The target is the bacterial RNA-binding protein KhpA.

Target sequence: MPELVRTIVQALADQPDAVAVTELDRGRMKVIQLKVSSEDLGRVIGRDGRVANAIRALLDAAPGHDRWKLEIVD

Starting nanobody, numbered sequentially along the chain: QVQLQESGGGLVQAGGSLRLSCAASGRTFDIQLMGWFRQAPGKEREFVATINLDGGSTYYTDSVKGRFTISRDNAKNTVYLQMNSLKPDDTAVYYCAAADFYFSPVELAEYYQYWGQGTQVTVSS

Folding the sequences together gives this model.
Amino acid sequence: MPELVRTIVQALADQPDAVAVTELDRGRMKVIQLKVSSEDLGRVIGRDGRVANAIRALLDAAPGHDRWKLEIVD
Amino acid sequence: QVQLQESGGGLVQAGGSLRLSCAASGRTFDIQLMGWFRQAPGKEREFVATINLDGGSTYYTDSVKGRFTISRDNAKNTVYLQMNSLKPDDTAVYYCAAADFYFSPVELAEYYQYWGQGTQVTVSS
Repeated sequence: MPELVRTIVQALADQPDAVAVTELDRGRMKVIQLKVSSEDLGRVIGRDGRVANAIRALLDAAPGHDRWKLEIVD
Repeated sequence: QVQLQESGGGLVQAGGSLRLSCAASGRTFDIQLMGWFRQAPGKEREFVATINLDGGSTYYTDSVKGRFTISRDNAKNTVYLQMNSLKPDDTAVYYCAAADFYFSPVELAEYYQYWGQGTQVTVSS
């Protein structure tokens, strides 16, 4: 999942080399932390969170029993 | 879909206190940020406070630090804003806002997905 999310976010970003994706395990759930340039926040989050919500939907569709949280930081 | 309902607004004298509540209903399991914005007549909506429900970190705009406290009741999907030492400048419609992901900076209203209808807070001198 982290590599799929990285590919998607890099395709959206104006500065793809600034994209970093970290996976954290917090017990019953995993966290995908996306770091992007400040200029790319709008592209990655989208109006009213629409793009971030689509990324959340992909994470929810992932095989397995893991629950994912999404964090997007600059 | 998530629906947010604010309550607890009203008229209060300067120096007084109010507690706002925001109850979330619907598909609430994924909510990660939940907080408050306000809008006074003729002004832009401004950030007040938000809480990250993953870990409980809180964030406040400078003008309310030390006076307002945001807190949560996860059992009821409810967030509270305790407002103490109220000033006439706090007069506004207060809106609850939420998102299904964490983002930084948290004061950016355009990224919140869900919004309540607002509750009026009026602080008289």

All structures and binding effects described here are computed, and none has been measured.

## Round 1: Across CDR1 and CDR3

Q: The starting nanobody is the first reference. Its F29 rests on target R67, S104 touches target V73 and pairs backbones with I72, and R27 and Y114 have no steady partner. What do R27->L, F29->W, S104->T and Y114->V do?

A: Predicted binding is reduced. T104 adds hydrogen bonds to target D74, but W29 only grazes R67, and the binder loses contacts with target L41 and N53. These losses may outweigh the gain, though no single replacement can be blamed.

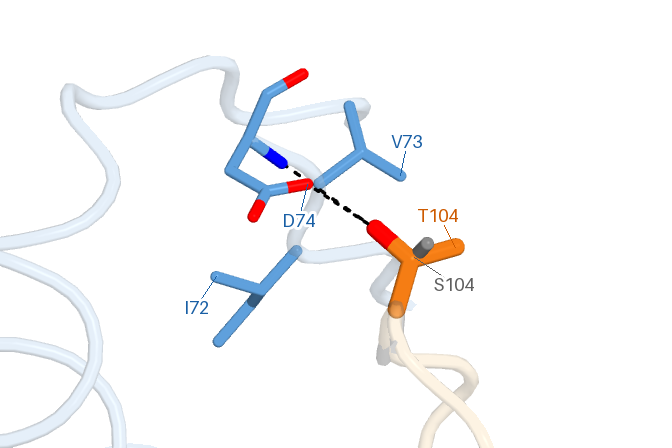
S104->T beside target I72, V73 and D74, with the old side chain gray, the new one orange and the target blue. The close-ups each come from a single predicted structure, whose polar contacts are dashed; the discussion ignores those that don't recur across predictions.

## Round 2: Tyrosine hydroxyls

Q: Binder Y102 lies against target E71 and V73, pairing backbones with L70 and I72. Y111 covers target L41, G42 and I45 and hydrogen-bonds to G42's backbone. Q32 touches target K69, while S57 has no steady contact. How do Q32->V, S57->R, Y102->F and Y111->F fare?

A: The set is predicted to be very harmful. Both rings keep their neighbors, but the hydrogen bonds to target L70 and G42 disappear, as does binder D54's salt bridge to target R26. The damage could come from several places.

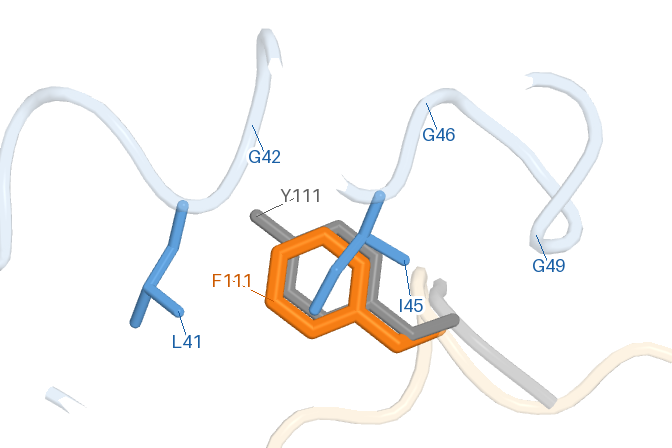
Y111->F near target L41, G42 and I45.

## Round 3: Amides in CDR3

Q: Binder D100 makes a backbone hydrogen bond to target R56. F29 still meets target R67, S104 the I72–V73 strand, and Y111 the L41–I45 helix. What follows from F29->S, D100->Q, S104->N and Y111->F?

A: Predicted binding is improved, and all four replacements enter the reference. Q100 lies along target R56 with added hydrogen bonding, and N104 reaches the backbone of target D74. These polar gains plausibly offset S29's fainter contact with R67 and F111's lost bond to G42, but the credit belongs to the group.

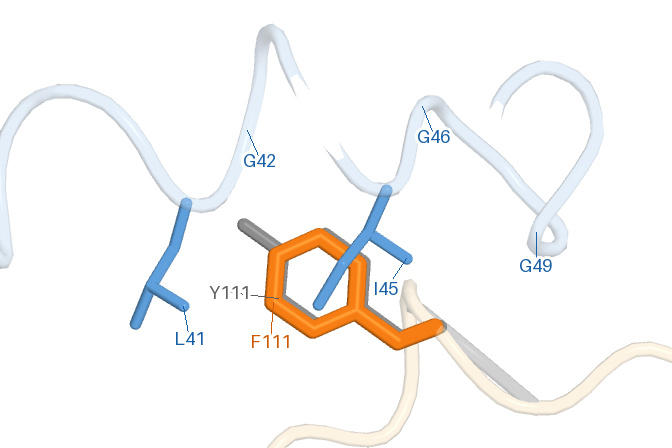
Y111->F with target L41, G42, I45, G46 and G49.

## Round 4: A CDR2 glycine

Q: Binder G55 makes no lasting contact with the target. Does G55->T matter?

A: It is predicted to be harmless, with no real gain, so the reference keeps glycine. T55 finds no partner either, which probably explains the indifference.

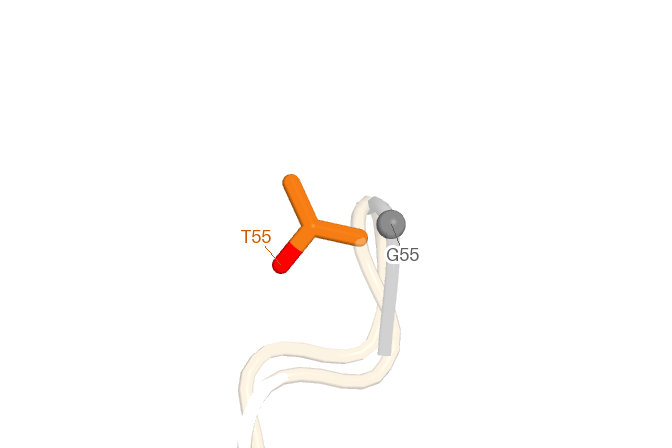
G55->T, with no target residue close enough to draw.

## Round 5: Charge along the strand

Q: The ring of binder Y102 lies against target V73 and the acidic E71. What happens with Y102->R?

A: Predicted binding is reduced. R102 keeps the backbone pairing and forms a salt bridge with E71, but loses V73; binder D54 also loses its bridge to target R26. An exposed charge pair seems a poor trade for a ring covering the strand.

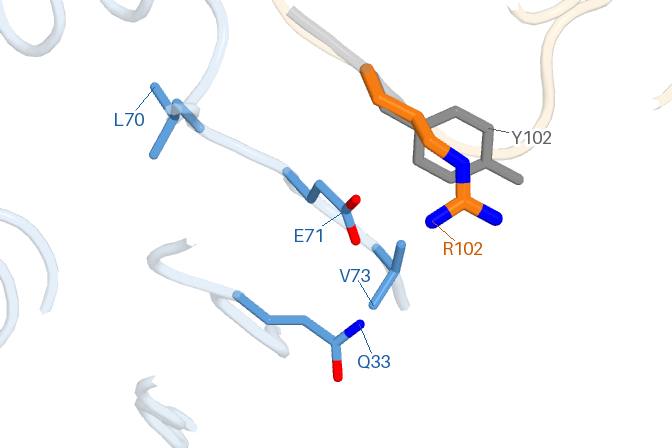
Y102->R near target L70, E71 and V73.

## Round 6: The middle of CDR3

Q: Binder F101 nestles among target I45, G49, A52, R56, L70 and I72. Y102 follows the target strand, and P105 brushes target L41 and D74. What comes of F101->S, Y102->V and P105->I?

A: Predicted binding is greatly reduced, and no reliable complex emerges. Removing neighboring rings probably strips away much of the hydrophobic contact, though the new contacts are unknown.

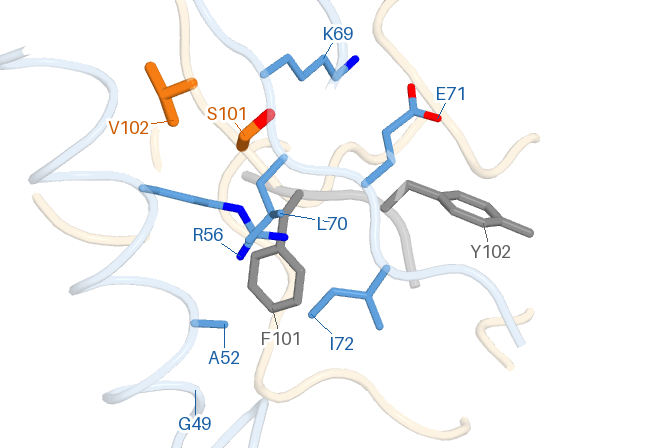
F101->S and Y102->V near target A52, R56, L70, E71 and I72.

## Round 7: Aliphatic side chains

Q: Binder Q32 leans on target K69, while I31 and L108 have no regular partners. What about I31->L, Q32->V and L108->I?

A: The trio is predicted to be helpful and joins the reference. V32 only skims K69, and L31 and I108 make no steady target contacts. Binder D54 loses both its salt bridge to target R26 and its unfavorable closeness to E71. The contacts do not clearly explain the gain.

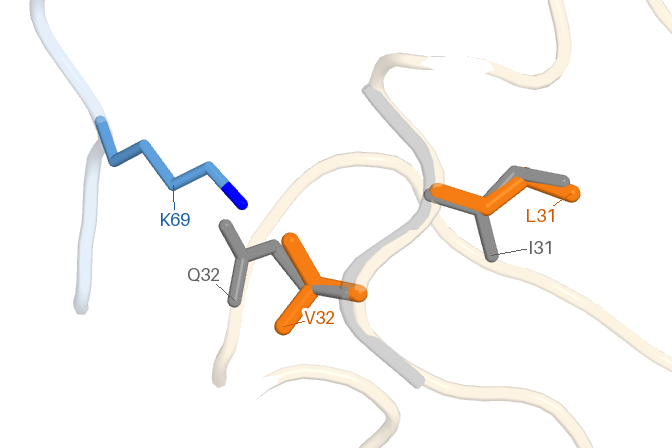
Q32->V and I31->L near target K69.

## Round 8: Smaller side chains

Q: Binder F101 sits between the target's helices and strand, and F111 covers target L41, G42 and I45. Q113 lightly touches the target around N53, while R27 has no steady partner. How do R27->T, F101->L, F111->A and Q113->S perform?

A: They are predicted to be severely harmful, leaving the binder's placement uncertain. Leucine and alanine may be too small to replace the rings, but neither is tested alone.

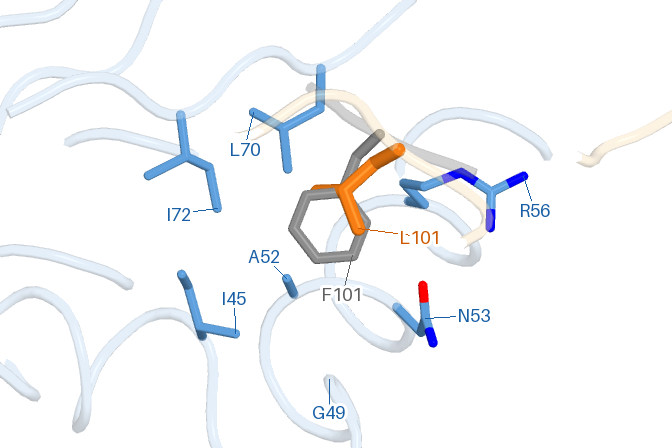
F101->L amid target I45, A52, R56, L70 and I72.

## Round 9: An acid and two rings

Q: Binder D30 forms a salt bridge with target R56, Y102 covers target E71 and V73, and F111 meets the L41–I45 helix. What is the effect of D30->G, Y102->K and F111->L?

A: Predicted binding is sharply reduced, with no trustworthy arrangement of the chains. Giving up a charge pair and both rings probably weakens several anchors at once.

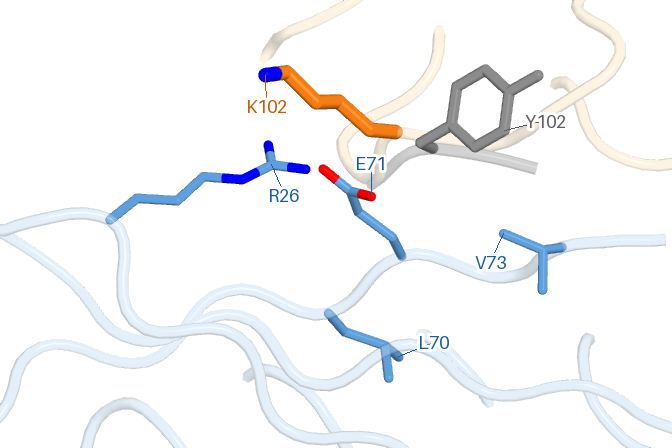
Y102->K near target R26, L70, E71 and V73.

## Round 10: The CDR3 proline

Q: Binder P105 makes only glancing contact with target L41 and D74. What does P105->M change?

A: Predicted binding is essentially unchanged, and the reference retains proline. M105 settles against L41, while binder N104 gains a hydrogen bond to D74 and loses its backbone bond to target I72. The gains and the loss may cancel.

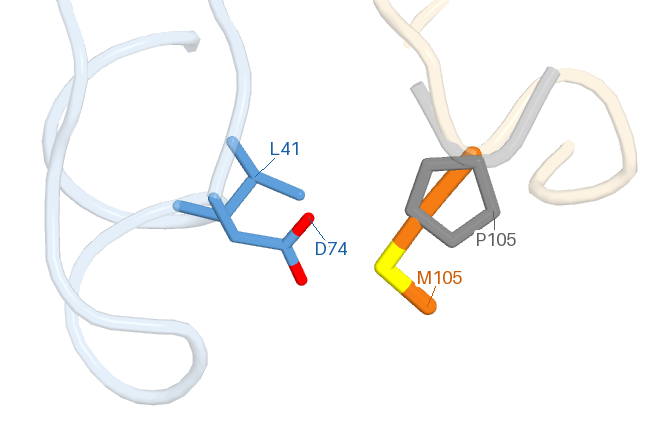
P105->M beside target L41 and D74.

## Round 11: Ring sizes

Q: Binder F103 and F111 both touch target I45, and Y102 runs along target L70–V73. How does the design respond to Y102->W, F103->W and F111->I?

A: The combination is predicted to be highly harmful, and no dependable bound structure results. The tryptophans may crowd the site, or isoleucine may cover the helix poorly; this round cannot tell which.

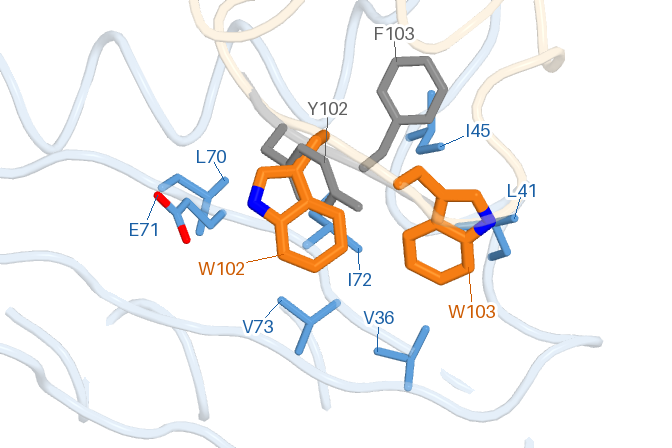
Y102->W and F103->W near target L41, I45, E71 and V73.

## Round 12: Valine on the strand

Q: Binder Y102 pairs backbones with target L70 and I72, with its ring over E71 and V73. Valine generally suits strands, so what does Y102->V do alone?

A: Predicted binding is greatly reduced. The backbone pairing and E71 contact survive, but V102 misses V73, and binder N104 loses its bond to target D74's backbone. Arginine also lost V73, suggesting that tyrosine's coverage matters beyond the backbone pairing.

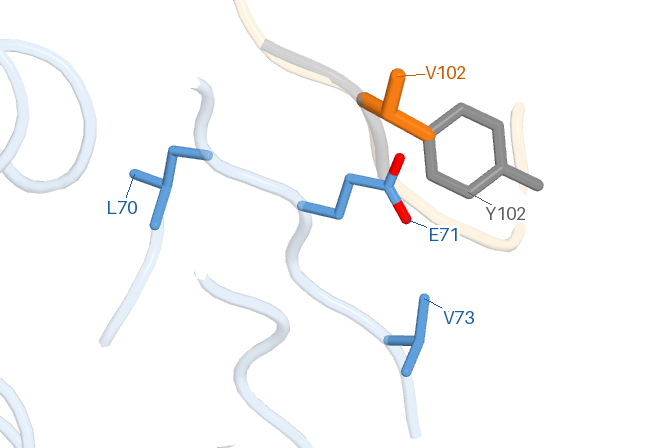
Y102->V beside target L70, E71 and V73.

## Round 13: Polar positions in CDR3

Q: Binder N104 follows target I72–D74, E110 pairs backbones with target D48, and Q113 hovers near target D48 and N53. What results from N104->K, E110->H and Q113->L?

A: Together they are predicted to be very harmful. K104 and H110 maintain backbone bonds, and L113 contacts D48. However, binder Q100 loses its side-chain hold on target R56, and F101 loses target L70. The cost may lie with these disturbed neighbors.

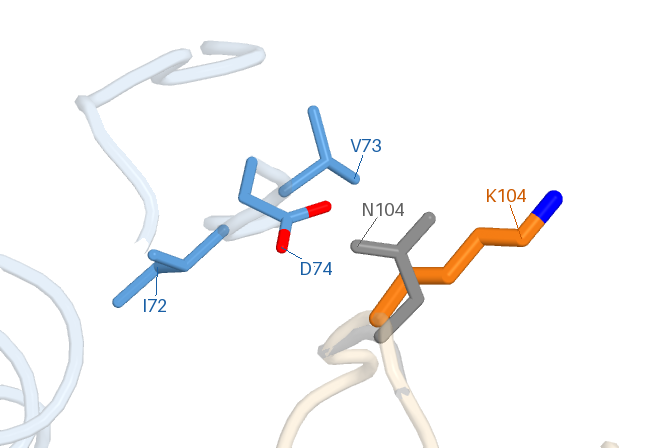
N104->K near target I72, V73 and D74.

## Round 14: Added aromatics

Q: Binder D54 now forms a salt bridge with target K69, Q100 hydrogen-bonds to target R56, and F103 touches target I45. Where do D54->H, Q100->F and F103->W lead?

A: Predicted binding is heavily reduced, and the complex cannot be modelled reliably. Lost polar partners and extra bulk are both plausible causes.

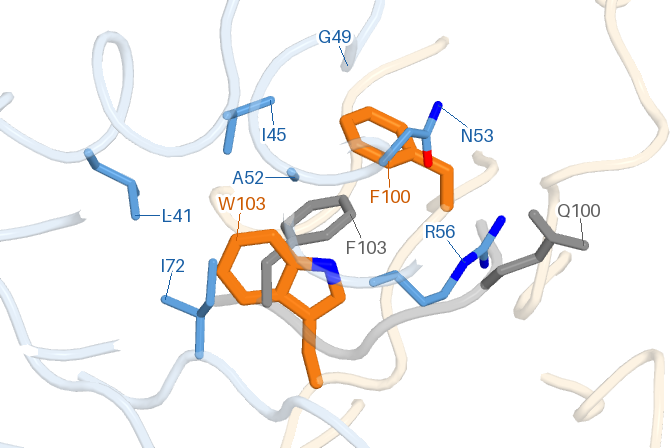
F103->W and Q100->F near target I45, A52, N53 and R56.

## Round 15: Tryptophans at polar sites

Q: Binder Q100 holds target R56, E110 bonds to target D48's backbone, and Q113 grazes the target around N53. How do Q100->W, E110->W and Q113->L turn out?

A: They are predicted to be strongly harmful, and the binder shifts position. W100 contacts target A52, N53, R56 and L70, while W110 trades the D48 bond for contact with G42. Binder F101 loses target G49 and R56, and Y102 loses V73, so the new rings may displace the established ones.

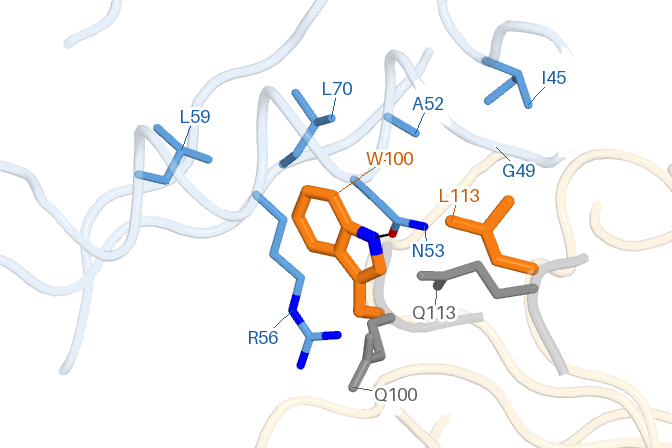
Q100->W and Q113->L near target A52, N53, R56 and L70.

## Round 16: Across all three loops

Q: Binder D30 and D54 form salt bridges with target R56 and K69, respectively. Y102 lines the target strand, and F111 covers the L41–I45 helix. What do D30->E, D54->S, Y102->I and F111->W bring?

A: Predicted binding is drastically reduced, with no credible docking. Isoleucine may share valine's shortcoming at 102, though the other replacements could contribute.

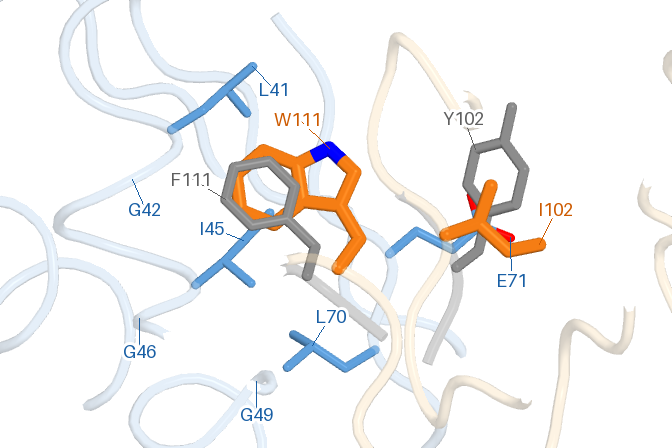
Y102->I and F111->W, overlaid on the reference pose, near target L41, G42, I45 and E71.

## Round 17: Moving a proline

Q: Binder Q100 engages target R56, N104 tracks target I72–D74, and P105 skims target L41 and D74. What about Q100->P, N104->S and P105->R?

A: The set is predicted to be harmless but no better, so the reference stands. P100 stays against R56 without glutamine's side-chain hydrogen bond, S104 adds a bond to D74, and R105 lies on L41. These effects may balance.

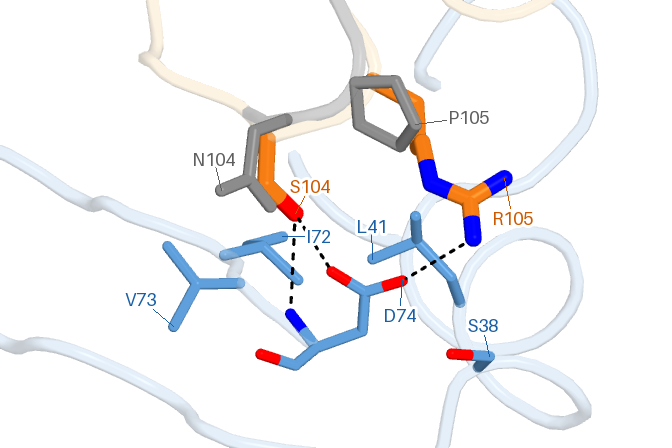
N104->S and P105->R near target L41, I72, V73 and D74.

## Round 18: Arginine alone

Q: In the reference, binder P105 still just brushes target L41 and D74. What does P105->R do by itself?

A: Predicted binding is improved, and R105 is adopted. It lies against L41 and D74 and forms a salt bridge with D74. Binder N104 gains a bond to D74 and loses its backbone bond to target I72, as happened with methionine. The salt bridge, absent in rounds 10 and 17, is the likely difference.

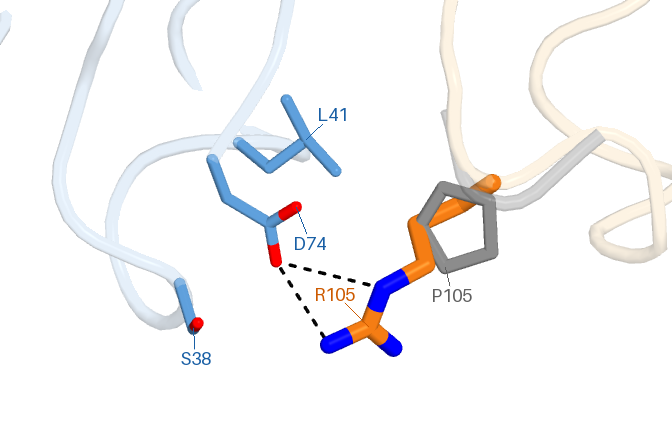
P105->R beside target S38, L41 and D74.

## What the predictions favor

The best design carries F29->S, I31->L, Q32->V, D100->Q, S104->N, P105->R, L108->I and Y111->F. Its interface is modelled confidently, and its predicted binding is greatly improved over the start.

Final sequence: QVQLQESGGGLVQAGGSLRLSCAASGRTSDLVLMGWFRQAPGKEREFVATINLDGGSTYYTDSVKGRFTISRDNAKNTVYLQMNSLKPDDTAVYYCAAAQFYFNRVEIAEFYQYWGQGTQVTVSS

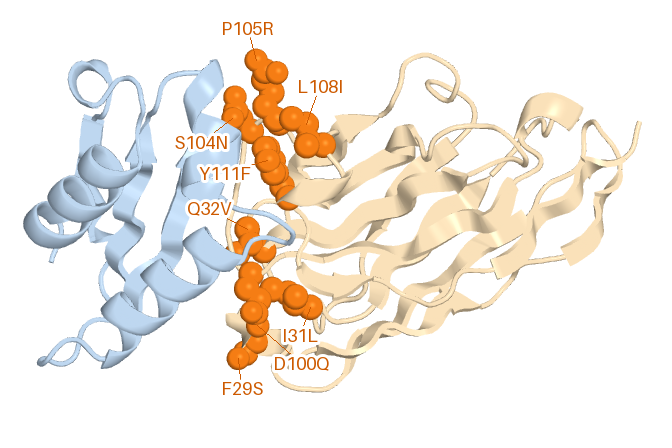
The final complex, with the target pale blue, the binder pale orange and side chains differing from the start as orange spheres.

The predictions favor a CDR3 that pairs backbones with the target's L70–I72 strand and lays aromatic rings on the surrounding surface. Binder F101 sits among target I45, A52, L70 and I72, Y102 covers E71 and V73, F103 meets I45, and F111 covers L41, G42 and I45. The evidence is clearest for tyrosine at 102, since the other rings change only in groups.

Around this core, the favored side chains are polar. Binder Q100 hydrogen-bonds to target R56, and Q113 to N53. Acidic D30 pairs with target R56 and R67, and D54 with K69. At target D74, the predictions favor a hydrogen-bonding residue at binder 104 and an arginine at 105 placed to form a salt bridge.

They argue against valine or arginine at binder 102 and, less specifically, against combinations that shrink the core rings or introduce bulky aromatics at 100, 103 or 110. A new contact is no predicted gain if it costs a more useful one.